User: My nanobody covers a patch of the bacterial antitoxin HicB where an exposed strand runs beside a helix, mixing acidic and hydrophobic side chains.

Target: MKDVMYYKGYYGSVHFDADELIFHGKIEFIRALVSYEATDAKGLKNAFEEAVTDYLETCQAEGIEPETPFKGSLNIRLGQELHRKIAVAAQQKHVSINKFISETLNKAVNED

Starting nanobody: QVQLQESGGGLVQPGGSLRLSCAASGFTSSIARMYWVRQAPGEGREWVSVIYVRSGSTYYADSVKGRFTIARDNVKNTLYLLMDSLKSDDTAVYYCAAEPRIVLGGEPRLHWGQGTQVTVSS

Predicted complex (target, then binder):
């Protein structure tokens, strides 16, 4: 991954602001906004890891379950026509709509 | 819960100095950045200065660079704006704002004070 850091199941972005001479980023793929910044790249990695730890501790203190990136579930809006077509196709293959979609997407992202 | 209270504004002659203060409560361990923002009569809000709490780094708008200094006292949890060489163009309501490091759902990204009036007039 190019401009992405990883720590304890979370991904963090990496950006540099040339006007303020600051590195910054946020935890990606969660709804909460968790930001961090530092004056150099090594410091940014440390700030990211501290931000993840702070997020987990804040969730615990607030009695909130931490969000998990990539839970394997997402909400999509297909529109009526596509929804109908997928339902028919899944029925013809004797699989659930969910299985039909997941198999189709798996082929698409693993297509060579 | 979260509160920001500005003080130190007033009337001053051109060339004079003022020190604004902003007392923060309710979230000091989670603040990422603090700002001074001003609004002149009939104008939109203009960013003035920022301090990054973790690193201590500061940045200023060109219009105030060299004349204003932003500083923070971590023990008192107070943000300051030291204003020197004041000009009539600096007349505005000055707001303190804070950006938490962690913003959970339903919380604002920025917390604002109510402002303090600075008037530079002969």
């Amino acid at each position: 991954m190019k401009d992405v850091m990883y720590y304890k199941g979370y991904y963090g972005s990496v950006h540099f602001d040339a006007d303020e001479l600051i590195f910054h980023g946020k935890i990606e793929f969660i709804r909460a906004l968790v930001s961090y910044e530092a004056t150099d790249a090594k410091g940014l990695k440390n700030a990211f890891e501290e931000a993840v730890t702070d997020y987990l501790e804040t969730c615990q203190a607030e009695g909130i379950e931490p969000e998990t990136p990539f839970k394997g579930s997402l909400n999509i809006r297909l529109g009526q026509e596509l929804h109908r077509k997928i339902a028919v196709a899944a029925q013809q293959k004797h699989v659930s709509i969910n299985k039909f979609i997941s198999e189709t997407l798996n082929k698409a992202v693993n297509e060579d | 819960q979260v509160q920001l209270q500005e003080s130190g504004g007033g009337l001053v002659q051109p060339g004079g100095s003022l020190r604004l203060s902003c007392a923060a409560s309710g979230f000091t361990s989670s603040i990422a950045r603090m700002y001074w923002v001003r609004q002149a009569p009939g104008e939109g809000r203009e960013w003035v200065s920022v301090i990054y709490v973790r690193s201590g780094s500061t940045y200023y708008a060109d219009s105030v660079k060299g004349r204003f200094t932003i500083a923070r006292d971590n023990v008192k949890n107070t943000l300051y704006l030291l204003m020197d060489s004041l000009k009539s163009d600096d007349t505005a309501v000055y707001y303190c704002a804070a950006e938490p490091r962690i913003v959970l759902g339903g919380e604002p990204r920025l917390h604002w004070g109510q402002g303090t009036q600075v008037t530079v007039s002969s």

How do they meet?

Advisor: All structures and binding effects here are computed predictions, not laboratory measurements. With each chain numbered sequentially, the binder's CDR3 loop pairs backbones with target L33 and S35, while CDR2 reaches target E20, E37 and E50.

User: Binder Y52 hydrogen-bonds to target E20, S57 grazes target I22, and I102 rests against target V34, D54 and Y55. What happens to binding with Y52N, S57K and I102Y?

Advisor: It likely drops sharply, and no reliable pose emerges. Losing the Y52 ring may contribute, but no change is isolated.

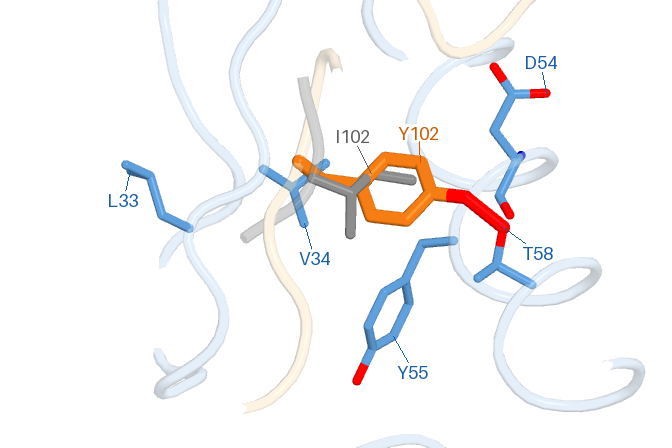
I102Y beside target V34, D54 and Y55, with the old side chain gray, the new orange and target residues blue. These views use one predicted model apiece and draw its polar contacts as dashes; the text counts only contacts that most of the models share.

User: Back on the starting design, is S55D with I102L neutral? Binder S55 skims target I22 and T39.

Advisor: No, it is predicted to be very detrimental, leaving the pose uncertain. Aspartate may be unwelcome on this acidic surface, and leucine branches differently from isoleucine.

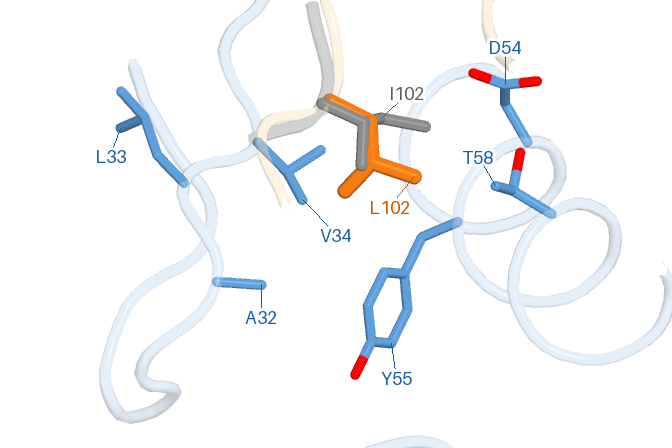
I102L among target V34, D54 and Y55.

User: Binder R101 forms a salt bridge with target D54, while S57 and L104 brush target I22 and Y55, respectively. True or false: S57D, R101K and L104H would boost affinity.

Advisor: False; predicted affinity falls steeply, with no dependable placement. Lysine keeps the charge but may not reproduce arginine's hydrogen bonding.

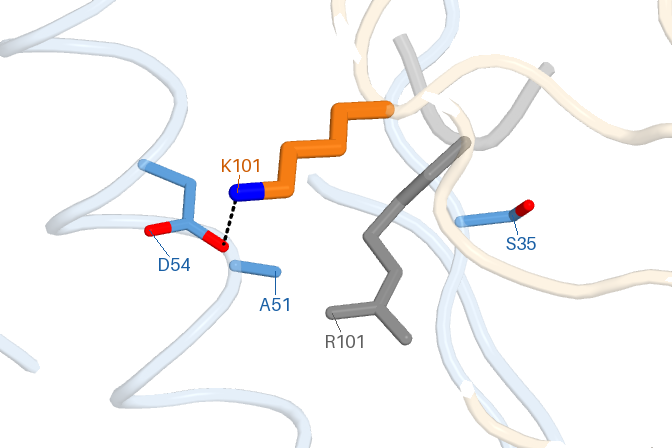
R101K near target S35, A51 and D54.

User: Binder V53 grazes target E37, and V103 lies on target L33, pairing with its backbone. What happens with V53N and V103F?

Advisor: Binding likely goes up, making this the best design so far. Both positions keep their contacts, so these don't readily explain the gain. Elsewhere, binder T28, S29 and S30 engage target E62, T58 and D54, respectively, which may outweigh lost packing by binder Y52 and R109.

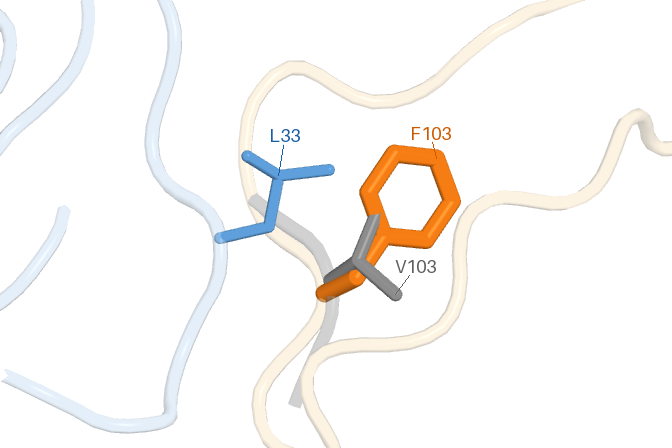
V103F beside target L33.

User: With both changes carried forward, are N53L, S55R and F103M neutral together? Binder N53 and S55 skim target E37, and F103 covers target L33.

Advisor: No, they are expected to do great harm. No trustworthy pose forms; arginine might crowd the target strand where serine fits.

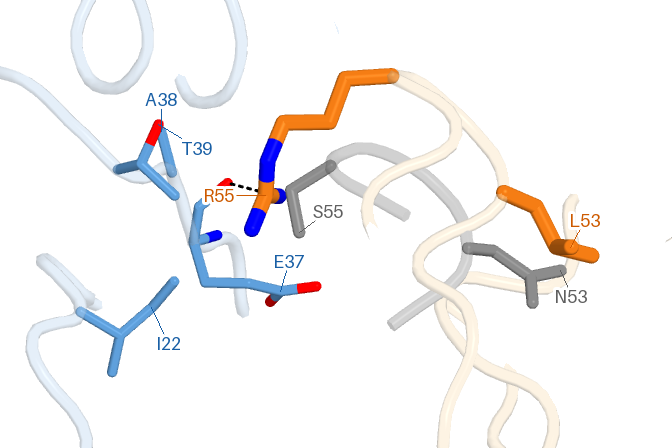
S55R and N53L near target I22, E37 and T39.

User: True or false: Y52N with R101S would raise affinity. The old residues bond to target E20 and D54, respectively.

Advisor: False; modelled affinity goes down. Binder N52 hydrogen-bonds to target E37 but lacks the ring's packing. S101 loses both the salt bridge and the backbone bond to target S35. Either site could account for the decline.

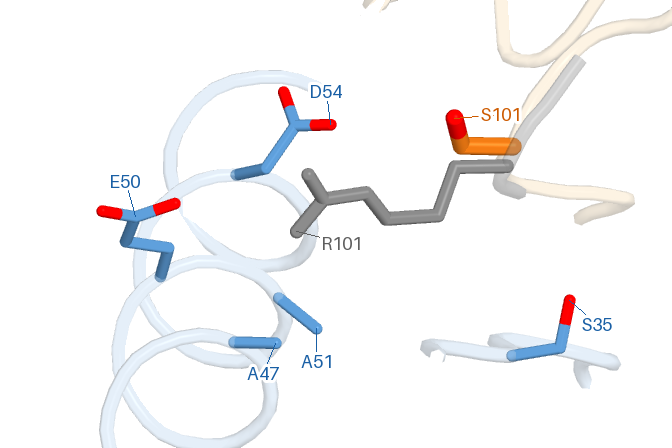
R101S near target S35, A51 and D54.

User: Binder R33 brushes target S35, R54 pairs with target E50, and F103 bonds to target L33. What happens with R33K, R54N and F103P?

Advisor: Binding likely plunges, without a credible pose. Asparagine lacks arginine's charge and proline has no backbone NH, so both the salt bridge and the backbone pairing may suffer.

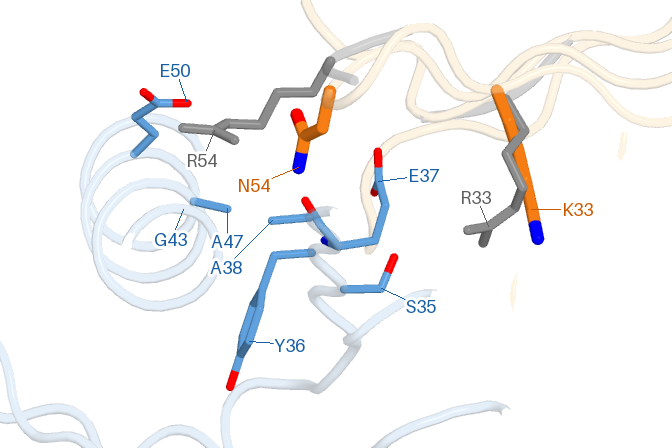
R54N and R33K laid onto the earlier design's pose, near target S35, E37 and E50.

User: Binder S29 touches target T58, while binder A32 and G106 only graze target E37 and L33, respectively. Is the S29R, A32Q, G106I mutant neutral?

Advisor: No, it is predicted to be beneficial and becomes the best design so far. R29 still touches target T58 and adds a salt bridge to target E62, while Q32 settles against target S35 and Y36. I106 makes no lasting contact. Binder R54 and S55 gain backbone hydrogen bonds to target E37, though some hydrogen bonds elsewhere disappear. The longer CDR1 side chains probably help by reaching further across the gap.

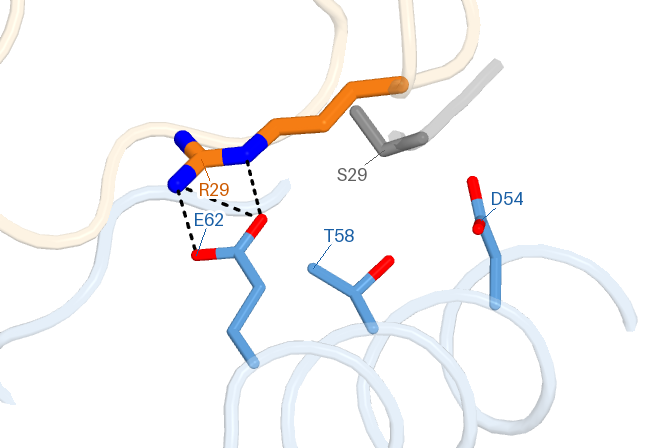
S29R beside target D54, T58 and E62.

User: Building on that mutant, true or false: Q32G, N53V and F103D would boost affinity. Q32 meets target S35 and Y36, N53 skims target E37, and F103 covers target L33.

Advisor: False; computed affinity drops greatly. G32 and V53 make no stable contact, and D103 keeps the backbone bond but stops packing against target L33. A carboxylate is probably a poor neighbor for that leucine.

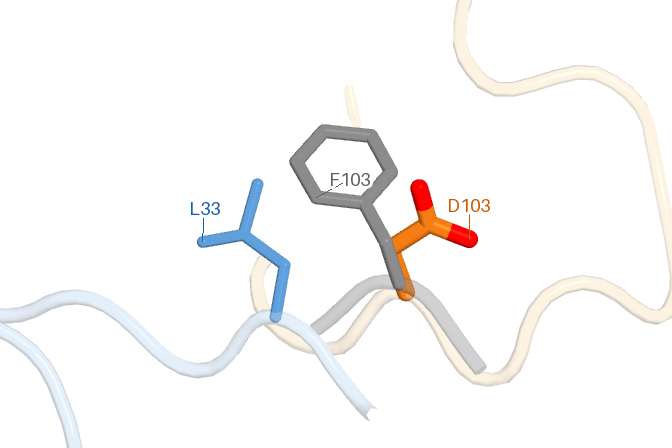
F103D beside target L33.

User: What happens if Q32G and F103D come with I102F instead? Binder I102 nestles among target V34, D54, Y55 and T58.

Advisor: Binding likely falls far below the best design so far, with the pose unresolved. The other two changes also fare badly without I102F, so it cannot be singled out.

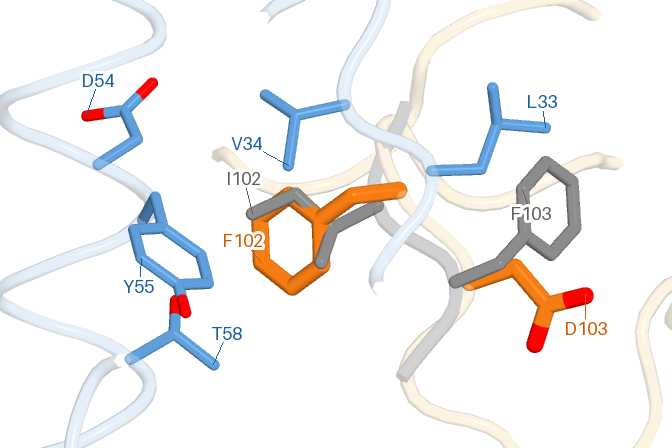
I102F and F103D near target L33, V34 and Y55.

User: Binder R29, R54 and R101 pair with target E62, E50 and D54, respectively. Are R29T, R54Y and R101Q neutral together?

Advisor: No, the predicted damage is severe, and no convincing complex forms. Removing these positive charges presumably costs the salt bridges along the acidic helix.

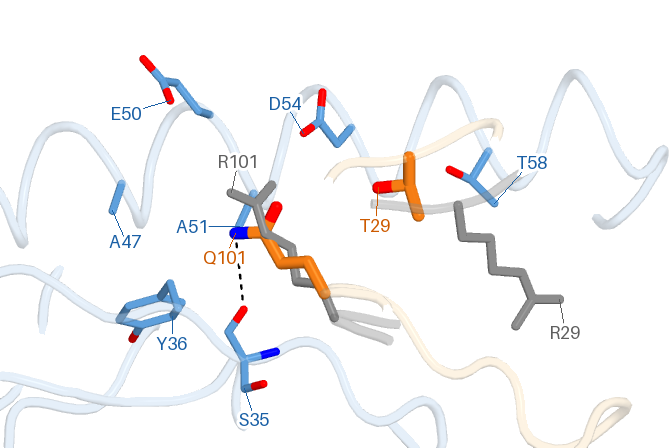
R101Q and R29T near target S35, D54 and T58.

User: True or false: Q32G, R54N and F103D would strengthen binding. The old residues contact target Y36, E50 and L33, respectively.

Advisor: False; expected affinity is much lower, with no reliable pose. The mutant probably sacrifices a salt bridge as well as packing along the strand.

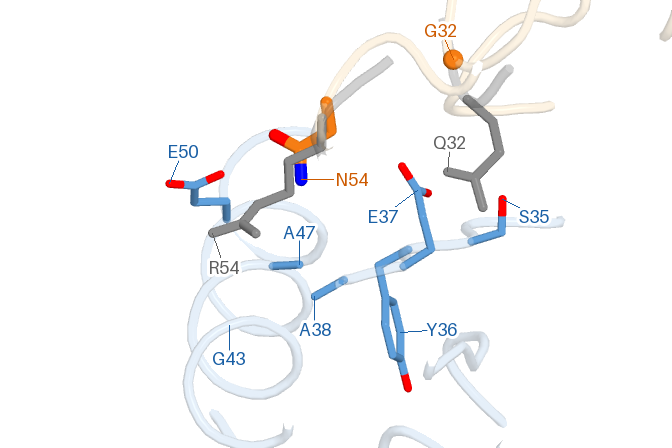
R54N and Q32G near target S35, Y36 and E50.

User: What happens with R29H, N53M and S57Y? R29 pairs with target E62, while N53 and S57 lightly touch target E37 and I22, respectively.

Advisor: Binding likely weakens greatly, and placement is uncertain. Mostly uncharged histidine may be a poor partner for glutamate, and added bulk could crowd CDR2.

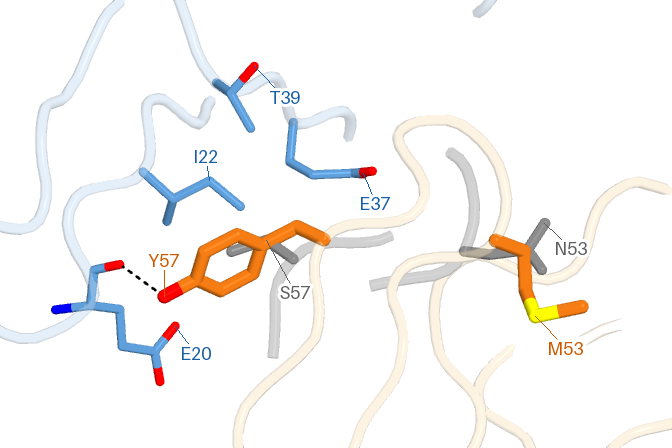
S57Y and N53M near target E20, I22 and E37.

User: Is combining R29S, Q32G and F103D neutral? These positions contact target E62, Y36 and L33, respectively.

Advisor: No, it is modelled as highly detrimental. S29 merely grazes target T58, G32 has no steady partner, and D103 retains only its backbone bond. Backbone pairing apparently cannot make up for the missing side-chain contacts.

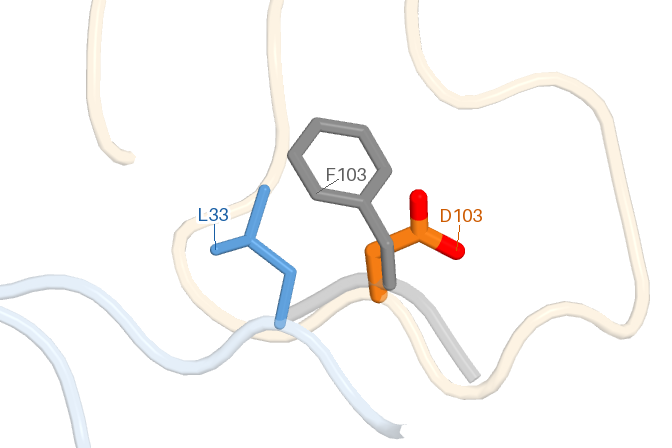
F103D next to target L33.

User: True or false: Q32S, F103P and P108I would boost affinity. Q32 and F103 lean on target Y36 and L33, respectively; P108 has no consistent contact.

Advisor: False; predicted affinity falls sharply, without a dependable pose. Proline may again disrupt backbone pairing, and serine may be too short to replace glutamine.

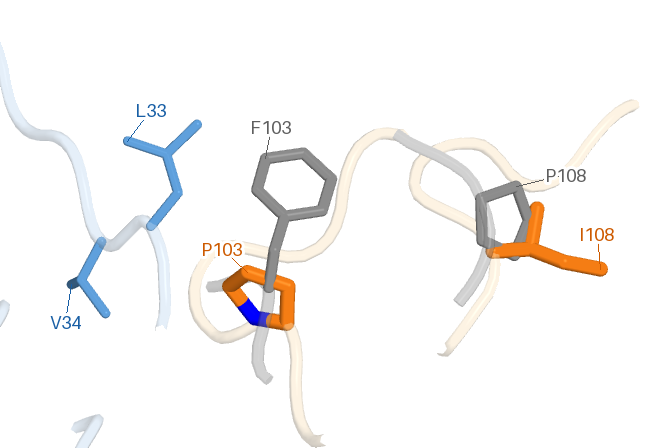
F103P and P108I with target L33 and V34.

User: Binder S30 and R101 both bond to target D54, and S55 hydrogen-bonds to target E37. What happens with S30E, S55Q and R101S?

Advisor: Binding likely goes far down, leaving no clear pose. Placing an acid beside target D54 while removing its positive partner plausibly creates repulsion.

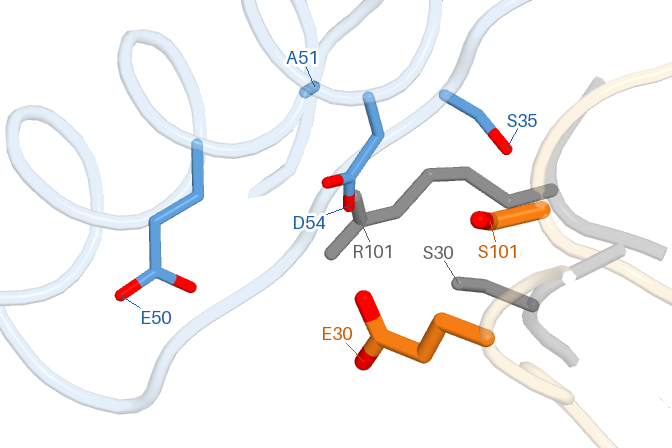
R101S and S30E near target S35 and D54.

User: Are Y52T, R54Y and R101E neutral together? The old side chains bond to target E20, E50 and D54, respectively.

Advisor: No, a large loss is predicted, with no trustworthy placement. Both salt bridges are presumably gone, and binder E101 would face a like charge.

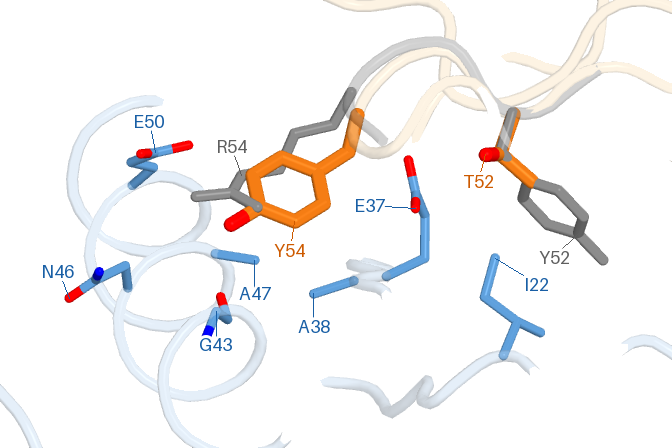
R54Y and Y52T laid onto the earlier design's pose, near target I22, E37 and E50.

User: True or false: R29S with Q32S would improve affinity. R29 reaches target T58 and E62, and Q32 lies against target S35 and Y36.

Advisor: False; computed affinity drops steeply and the pose is unresolved. With nothing else changed, this suggests that at least one of these long side chains matters.

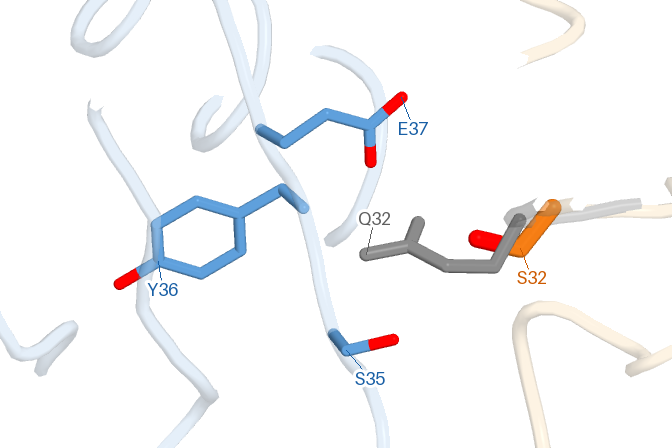
Q32S beside target S35, Y36 and E37.

User: What happens with S55H and I102W? S55 bonds to target E37, and I102 sits among target V34, D54, Y55 and T58.

Advisor: Binding likely goes down. W102 fits against target V34, Y55, T58 and C59 and hydrogen-bonds to that threonine, so a large ring can be accommodated. H55 touches target A38 and T39 but loses serine's hydrogen bonds. That loss, with reduced packing by binder Q32 and Y52, may outweigh the gains.

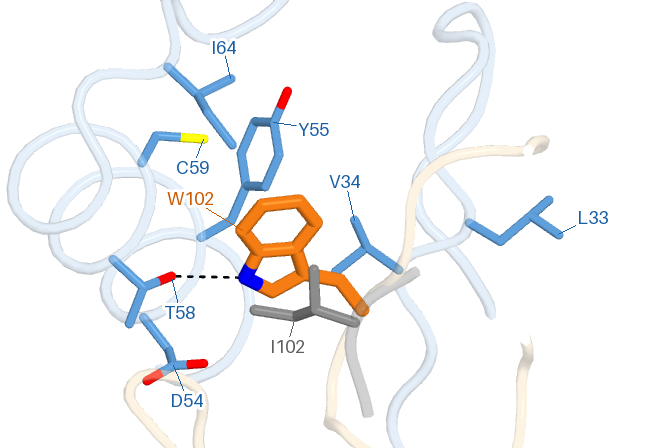
I102W among target V34, Y55, T58 and C59.

User: Which design is best overall?

Advisor: The one carrying S29R, A32Q, V53N, V103F and G106I. It is predicted to bind far better than the start, with moderate confidence in its interface.

Final sequence: QVQLQESGGGLVQPGGSLRLSCAASGFTRSIQRMYWVRQAPGEGREWVSVIYNRSGSTYYADSVKGRFTIARDNVKNTLYLLMDSLKSDDTAVYYCAAEPRIFLGIEPRLHWGQGTQVTVSS

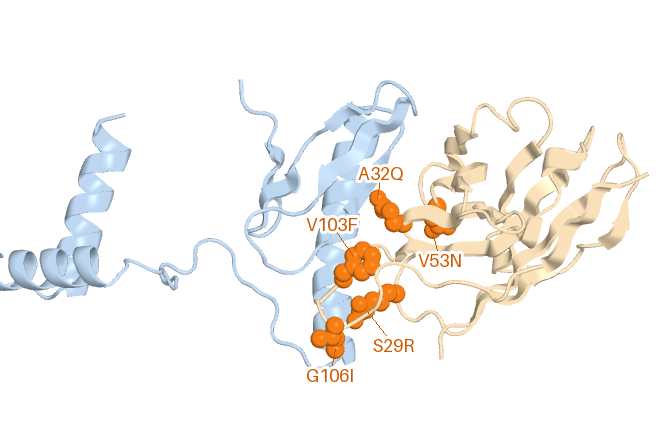
The final complex, with the target pale blue, the binder pale orange and side chains that differ from the start as orange spheres.

User: What does this target want from a binder?

Advisor: The predictions favor arginines at binder positions 29, 54 and 101, facing target E62, E50 and D54, and backbone pairing from binder 101 and 103 to target S35 and L33. For packing, they favor phenylalanine at 103 over target L33, isoleucine at 102 between target V34 and Y55, glutamine at 32 along the strand, and tyrosine at 52 against target E20 and I22. Small serines at binder 30 and 55 supply hydrogen bonds to target D54 and E37.

They disfavor removing those arginines, adding acids near the target's own, shortening binder Q32, and placing proline or aspartate at 103. Because every mutant combines changes, each single-position preference remains an inference.